The target is the toxin component of a toxin-antitoxin system from Actinomycetaceae.

Target sequence: MRFEFTDSADKHGIPHADAEYAVMHHVDYEILHPRRPGEQSFMFVGLPHALARRYLEVGVAVDGRGRRIVFHAMEVTDLYRHLLPPTDQ

Starting nanobody, numbered sequentially along the chain: EVQLVESGGGVVQPGRSLRLSCAASGFTFSSYGMHWVRQAPGKGLEWIGWILMGGLNFYNPSLKSLVTISRDDSTNTLYLQMNSLRAEDTAIYYCAREMGNHSRHRFDYWGKGTLVTVSS

Predicted complex (target, then binder):
Amino acid sequence: MRFEFTDSADKHGIPHADAEYAVMHHVDYEILHPRRPGEQSFMFVGLPHALARRYLEVGVAVDGRGRRIVFHAMEVTDLYRHLLPPTDQ
Amino acid sequence: EVQLVESGGGVVQPGRSLRLSCAASGFTFSSYGMHWVRQAPGKGLEWIGWILMGGLNFYNPSLKSLVTISRDDSTNTLYLQMNSLRAEDTAIYYCAREMGNHSRHRFDYWGKGTLVTVSS
Repeated sequence: MRFEFTDSADKHGIPHADAEYAVMHHVDYEILHPRRPGEQSFMFVGLPHALARRYLEVGVAVDGRGRRIVFHAMEVTDLYRHLLPPTDQ
Repeated sequence: EVQLVESGGGVVQPGRSLRLSCAASGFTFSSYGMHWVRQAPGKGLEWIGWILMGGLNFYNPSLKSLVTISRDDSTNTLYLQMNSLRAEDTAIYYCAREMGNHSRHRFDYWGKGTLVTVSS
């Protein structure tokens, strides 16, 4: 699975492998309004690895050519906490 | 009533390819993420991969070069293409619907499965 990462996705120091794991093993996601015509965007919430205790939020856009672009990755914020399992909110 | 019906299983020789289908009915197929999972005899469930609306997909890293998941929203059908089949790929294969965005579980409905036997 190949993801391209923007500079903004690297801003919070999340390793690419951790962001990819969180997307692959997401606990939930939310569809975002498209930023450009023909793009589809998602905010995924998931753990960065099997033994982790802190969730990530990872923003992914899919463009018209099917490229998978991670544009955002950081520890989950209050804006997306509702996507966590109820016991972890 | 939500129904998921897998088909295309059977006996196949090692090294060959096989395409499984999952026919969906009773819900708006294009609005749901879909998964493939399998269960080898005497083993637990193994997740194969998912595909979301719009075609974004992800695969179990141990299988990523051997499988392809696709969907046809016009026929409400989910597909699993498997290549270079090995005896260890013998399993019951299930399609499953991902729970909605606010779910505590990954799947809420899945089919009865289709058996794939890889045998020389």

All structures and outcomes described here are computed predictions, and binding has not been measured.

## Mutant 1: position 54

The binder carries valine in place of Gly54, a CDR2 residue that only grazes target Gln40. This mutant underperforms the starting design, the initial reference, in silico. No reliable pose emerges, but the loop may need glycine's small size or backbone freedom.

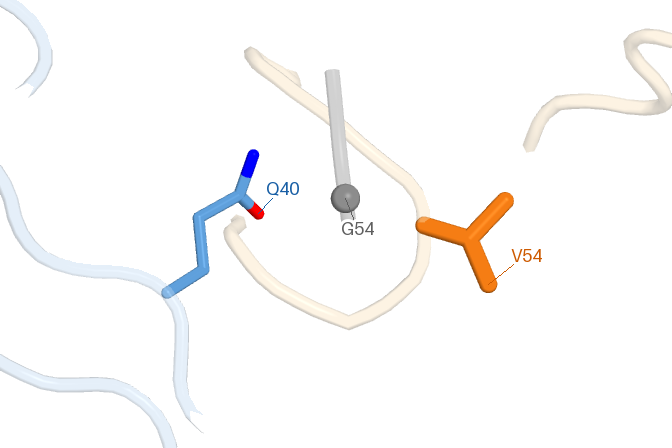
Valine (orange) in place of Gly54 (gray), overlaid on the reference pose beside target Gln40 (blue). Only one of the repeated predictions is pictured each time, with dashes for its possible hydrogen bonds; the text counts only contacts that most of the models share.

## Mutant 2: positions 56 and 104

Lysines stand in place of Leu56 in CDR2 and Arg104 in CDR3. Leu56 rests against target Phe42, Phe44, Val62 and Arg68, while Arg104 has no lasting contact. Predicted affinity decreases, and the binding mode is uncertain. A positive charge probably suits this largely nonpolar, arginine-flanked patch poorly, though either mutation could contribute.

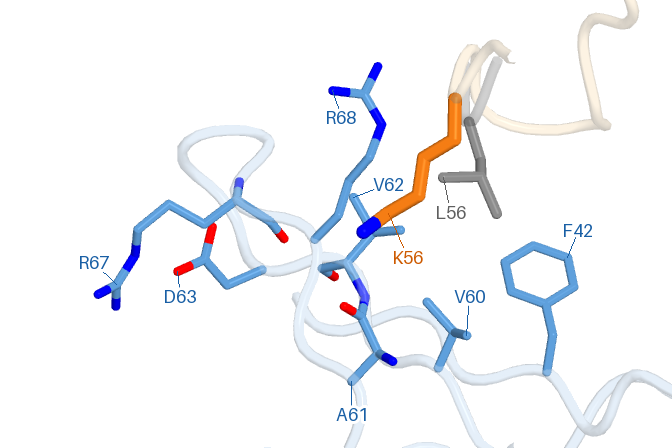
Lysine in place of Leu56, overlaid on the reference pose near target Phe42, Val60, Val62 and Arg68.

## Mutant 3: positions 54 and 56

Alanine in place of Gly54, beside target Gln40, accompanies isoleucine in place of Leu56, on the patch around target Phe42 and Phe44. The pair is predicted to destabilize the complex. The new contacts cannot be assigned with confidence; the added methyl group or isoleucine's branching near the backbone might disturb CDR2.

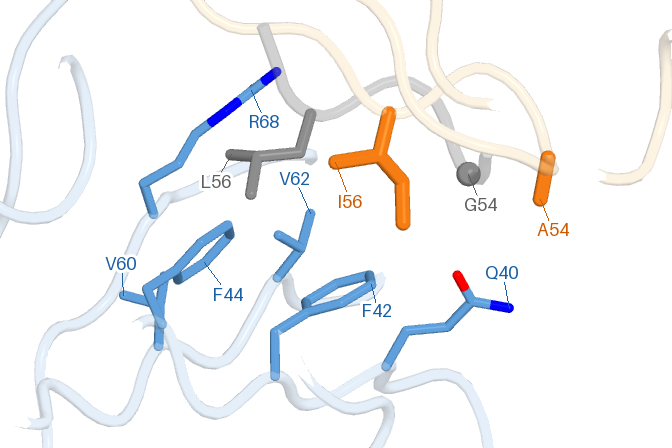
Alanine in place of Gly54 and isoleucine in place of Leu56, with target Gln40, Phe42, Phe44 and Val62.

## Mutant 4: position 101

CDR3 takes tyrosine in place of Asn101, which lightly brushes target Asp28. The mutant underperforms the reference in silico. Its placement on the target is unresolved, so the contacts offer no explanation.

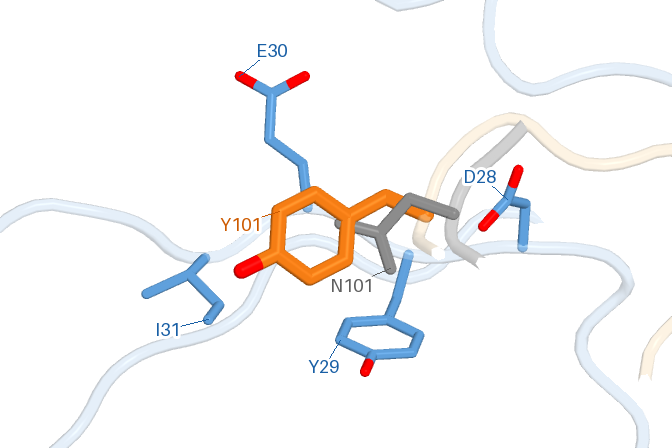
Tyrosine in place of Asn101, near target Asp28, Tyr29, Glu30 and Ile31.

## Mutant 5: positions 53 and 57

CDR2 has glutamine in place of Met53, which lies against target Tyr29 and Ile31, and isoleucine in place of Asn57, which hydrogen-bonds to target Arg68. Predicted affinity decreases, with no dependable pose. A more polar residue at 53 or the loss of the amide at 57 could be responsible.

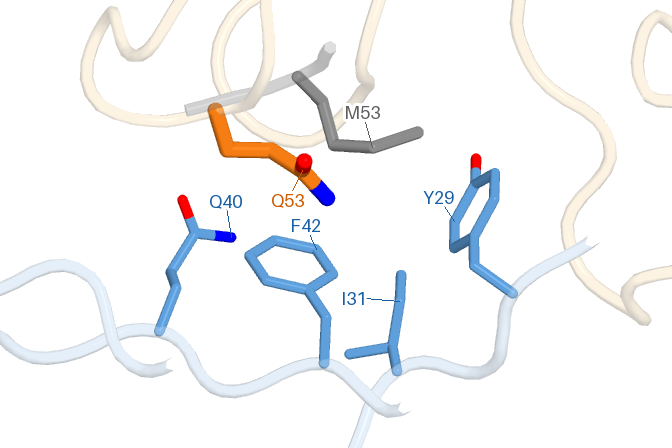
Glutamine in place of Met53, with target Tyr29, Ile31, Gln40 and Phe42.

## Mutant 6: position 58

The mutation is methionine in place of Phe58, whose ring in CDR2 contacts target Met1, Phe3, Val23 and Met24. It is predicted to stabilize the complex, and this mutant becomes the reference. Met58 keeps all those partners except Met1, and binder Glu98 now packs against target His26. A flexible nonpolar chain plausibly follows this surface better than a rigid ring.

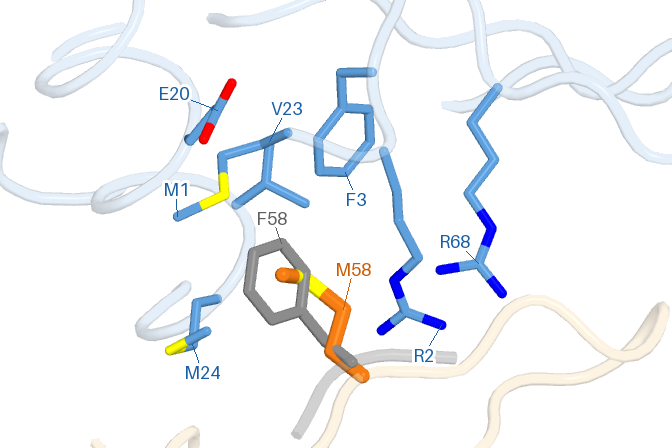
Methionine in place of Phe58, with target Met1, Phe3, Val23 and Met24.

## Mutant 7: position 58

Glutamine in place of Met58 alters the side chain that meets target Phe3, Val23 and Met24. Against the new reference, predicted affinity decreases. Gln58 retains only Met24. Binder Trp47 also loses target Met24, and binder Trp50 loses both target Val23 and its hydrogen bond to the Met24 backbone, although binder Glu98 gains a bond to target Tyr29. Since glutamine resembles methionine in length, polarity is the likely problem.

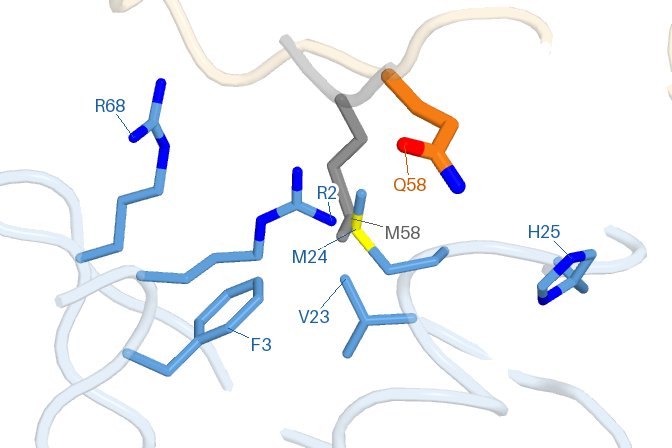
Glutamine in place of Met58, with target Phe3, Val23 and Met24.

## Mutant 8: positions 56 and 58

This mutant combines tyrosine in place of Leu56, on the target's Phe42 and Phe44 patch, with tryptophan in place of Met58, against target Phe3, Val23 and Met24. It underperforms in silico by a wide margin. No trustworthy pose results; two larger rings, each bearing a polar group, may be hard to accommodate.

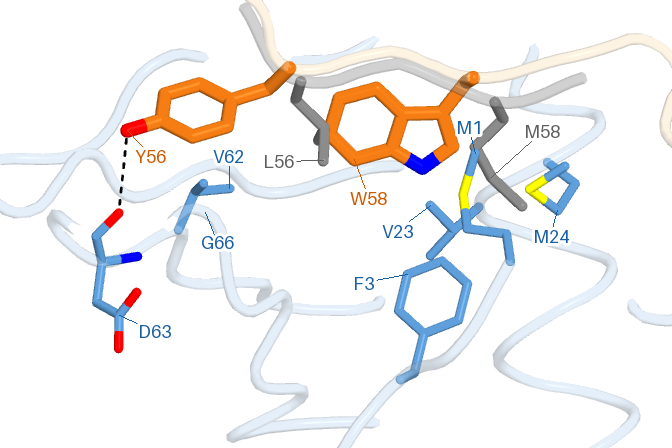
Tyrosine in place of Leu56 and tryptophan in place of Met58, near target Phe3, Val23, Met24 and Val62.

## Mutant 9: positions 53 and 100

Serine in place of Met53 shortens a side chain touching target Tyr29 and Ile31, while arginine in place of Gly100 adds one where CDR3 skims target Asp28. The mutant outperforms the reference in silico, and both mutations carry forward.

Ser53 hydrogen-bonds to target Tyr29 through its backbone and side chain. Arg100 lies against target Asp28, forms a salt bridge with it and hydrogen-bonds to the Tyr29 backbone. Binder Asn101 gains bonds to the backbone of target His82 and Leu83, binder Tyr59 reaches target Met1, and binder Met58 loses target Val23. Charge pairing is a plausible cause, but this mutant alone cannot separate the two mutations.

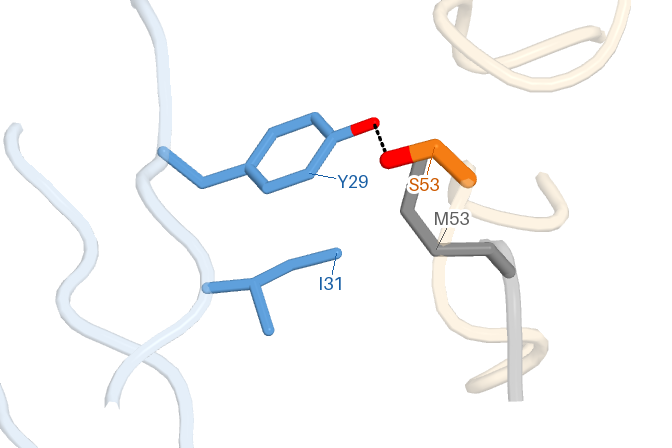
Serine in place of Met53, with target Tyr29 and Ile31.

## Mutant 10: position 54

The binder has aspartate in place of Gly54, whose backbone now hydrogen-bonds to target Gln40. Predicted affinity decreases sharply. Asp54 presses against target Ile31 and Phe42, and hydrogen bonds disappear between the binder's Ser53 backbone and target Tyr29, and between binder Asn101 and the target's Leu84 backbone. A carboxylate beside nonpolar groups is probably costly, and the earlier valine result suggests that bulk is also unwelcome.

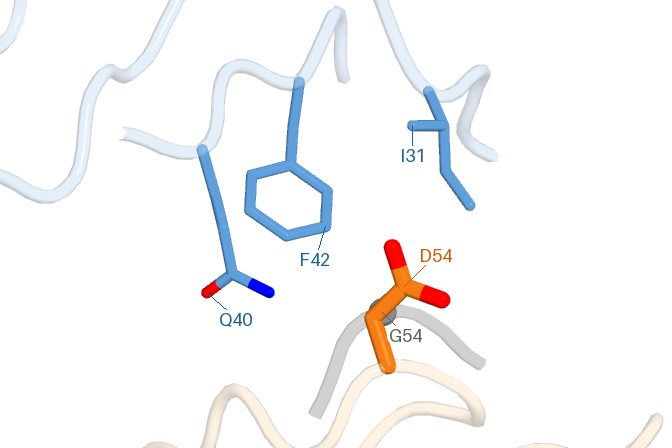
Aspartate in place of Gly54, with target Ile31, Gln40 and Phe42.

## Mutant 11: position 53

Methionine in place of Ser53 restores the starting residue where serine hydrogen-bonds to target Tyr29. Predicted affinity increases, making this mutant the reference. Met53 trades those bonds for contact with target Ile31. Binder Met58 regains target Val23 and binder Arg100 settles against target Tyr29, while binder Tyr59 leaves target Met1. Nonpolar packing appears more valuable here than serine's hydrogen bonds. Because this design differs from mutant 6 only by Arg100, the arginine accounts for its advantage over that design.

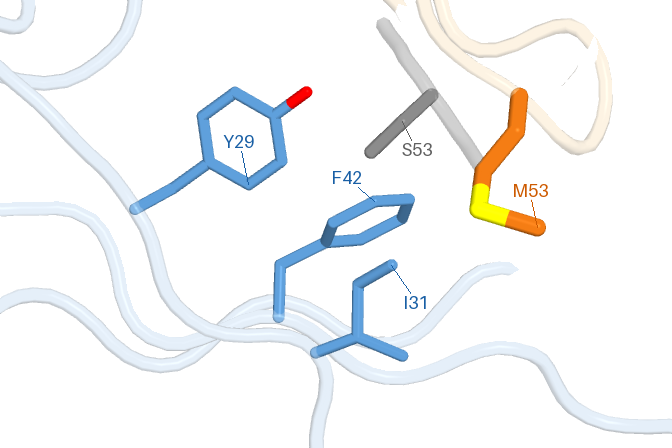
Methionine in place of Ser53, with target Tyr29, Ile31 and Phe42.

## Mutant 12: positions 56 and 106

Aspartate in place of Leu56, at the target's Phe42 and Phe44 patch, comes with glutamate in place of Arg106, a CDR3 residue hydrogen-bonded to the backbone of target Met24. Together they are predicted to destabilize the complex severely, and the pose is undetermined. Burying aspartate would likely be expensive, and glutamate cannot replace arginine as a hydrogen-bond donor.

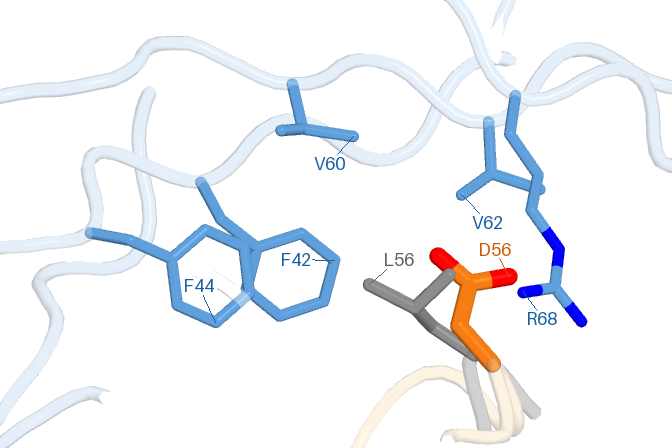
Aspartate in place of Leu56, overlaid on the reference pose with target Phe42, Phe44, Val62 and Arg68.

## Mutant 13: positions 53 and 56

The mutations are threonine in place of Met53, which touches target Ile31, and tryptophan in place of Leu56, which touches target Phe42, Phe44, Val62 and Arg68. The mutant greatly underperforms in silico. Thr53 hydrogen-bonds to target Tyr29, and Trp56 adds target Phe3, Val23 and Val60 to leucine's partners. However, binder Trp50 loses target Phe44, binder Met58 exchanges target Val23 for Arg68, and binder Asn57 loses its backbone bond to that arginine. The indole may crowd its neighbors, although removing Met53 could also matter.

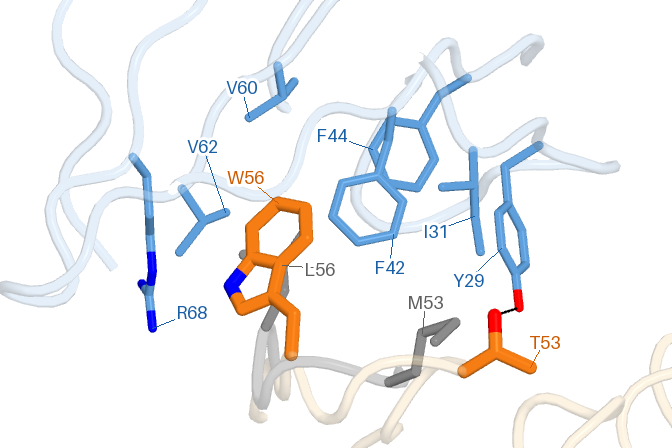
Threonine in place of Met53 and tryptophan in place of Leu56, with target Tyr29, Ile31, Phe42, Phe44 and Arg68.

## Mutant 14: positions 57 and 103

Glutamine in place of Asn57, whose backbone hydrogen-bonds to target Arg68, is paired with threonine in place of Ser103, which meets target Pro85 from CDR3. Predicted affinity decreases steeply. Both contacts persist, but binder Met58 loses target Val23 and binder Arg100 no longer lies against target Tyr29. These modest shifts do not readily explain so large an effect.

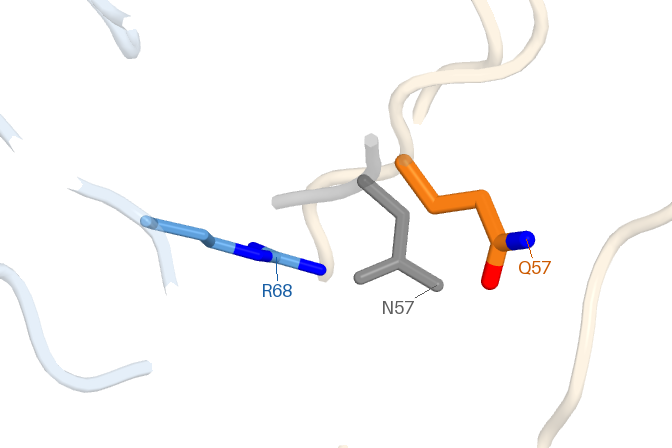
Glutamine in place of Asn57, beside target Arg68.

## Mutant 15: position 106

Phenylalanine stands in place of Arg106, which hydrogen-bonds to the target's Met24 backbone. The mutation is predicted to destabilize the complex. Phe106 finds no consistent partner, binder His102 loses its packing and hydrogen bond with target Val27, and binder Arg100 loses its packing against target Asp28. Arginine's bond may therefore help position the rest of CDR3.

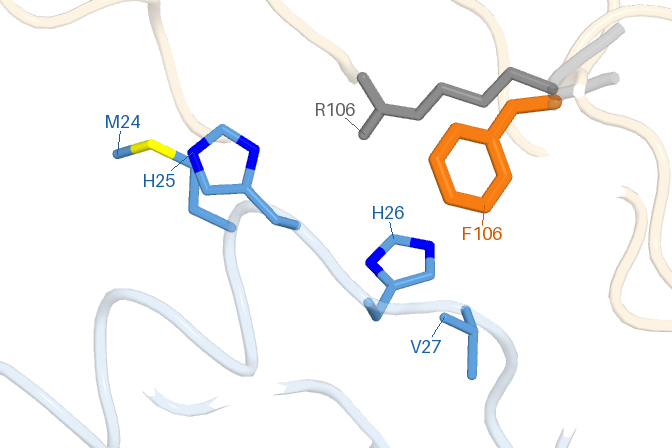
Phenylalanine in place of Arg106, near target Met24, His25, His26 and Val27.

## Mutant 16: position 56

Tyrosine in place of Leu56 is now the sole mutation, at the contact with target Phe42, Phe44, Val62 and Arg68. The mutant underperforms heavily in silico. Tyr56 keeps those partners, and the backbones of binder Met53 and Gly54 gain hydrogen bonds to target Tyr29 and Gln40, respectively. Packing is lost between binder Met58 and target Val23, and between binder Arg100 and target Tyr29. The ring's bulk or its hydroxyl could be the cause.

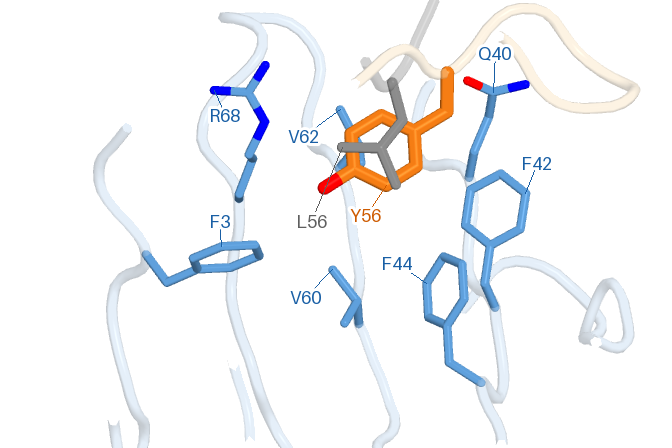
Tyrosine in place of Leu56, with target Phe42, Phe44, Val60, Val62 and Arg68.

## Mutant 17: position 56

Phenylalanine in place of Leu56 changes the same contact with target Phe42, Phe44, Val62 and Arg68. Predicted affinity is essentially unchanged, and the reference keeps leucine. Phe56 additionally reaches target Phe3, Val23 and Val60, while binder Trp50 loses target Phe44, so gains and losses may cancel. Since a plain ring is tolerated, tyrosine's penalty probably comes from its hydroxyl.

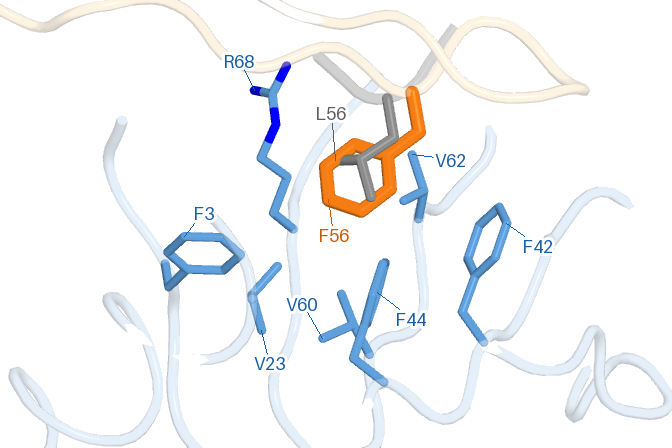
Phenylalanine in place of Leu56, with target Phe3, Val23, Phe42, Phe44 and Val60.

## Mutant 18: positions 50 and 57

CDR2 carries glutamate in place of Trp50 and aspartate in place of Asn57. Trp50 spans target Val23, Met24, His26 and Phe44 and hydrogen-bonds to the Met24 backbone, while Asn57 bonds through its backbone to target Arg68. The pair is predicted to destabilize the complex strongly. Asp57 forms a salt bridge with Arg68, but Glu50 scarcely reaches His26. The pose shifts: binder Met53 meets target Gln40 and Phe42, binder Met58 trades target Phe3 for His26, and framework residues Trp47 and Pro61 leave target Met24. Loss of the broad indole surface is the likeliest cause, though it is not isolated.

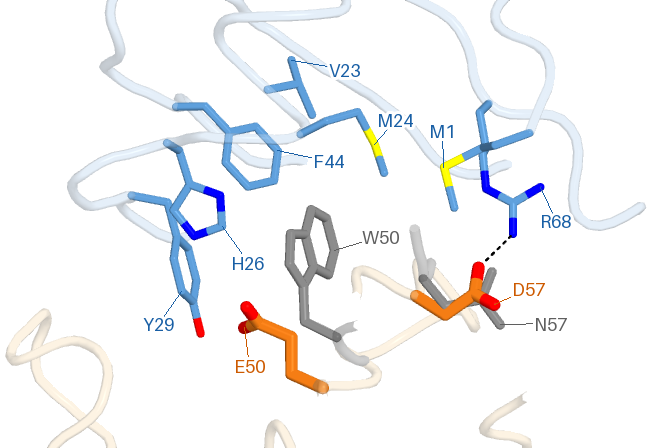
Glutamate in place of Trp50 and aspartate in place of Asn57, with target Val23, Met24, His26, Phe44 and Arg68.

## The highest-ranked design

Mutant 11 ranks best overall. With methionine in place of Phe58 and arginine in place of Gly100, it far outperforms the starting design in silico, and its interface is predicted with confidence.

Final sequence: EVQLVESGGGVVQPGRSLRLSCAASGFTFSSYGMHWVRQAPGKGLEWIGWILMGGLNMYNPSLKSLVTISRDDSTNTLYLQMNSLRAEDTAIYYCAREMRNHSRHRFDYWGKGTLVTVSS

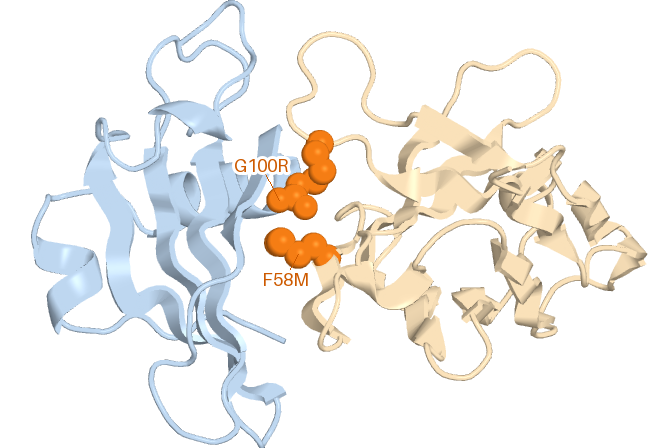
The final complex, with the target pale blue, the binder pale orange, and binder Met58 and Arg100 side chains as orange spheres.

## What the predictions favor

The predictions favor a largely nonpolar CDR2 face. Binder Trp50 bridges target Val23, Met24, His26 and Phe44, flanked by binder Leu52 on target Tyr29, Phe42 and Phe44 and by framework Trp47 and Pro61 on target Met24. Binder position 56 suits leucine or phenylalanine. Flexible methionine is preferred at 58, against target Phe3, Val23 and Met24, and at 53, against target Ile31.

In CDR3 they favor polar partners: Arg100 paired with target Asp28, and Arg106 bonded to the target's Met24 backbone. Binder Glu98, Asn101 and His102 add hydrogen bonds along target His26 to Asp28.

They argue against replacing binder Gly54, placing polar or charged groups at 56 or 58, and putting aromatic rings at 101 or 106. Tryptophan at 56 or 58 and replacements for Asn57 also fare poorly, though only paired mutations test them. Extra contacts offer little predicted benefit when neighboring residues lose theirs.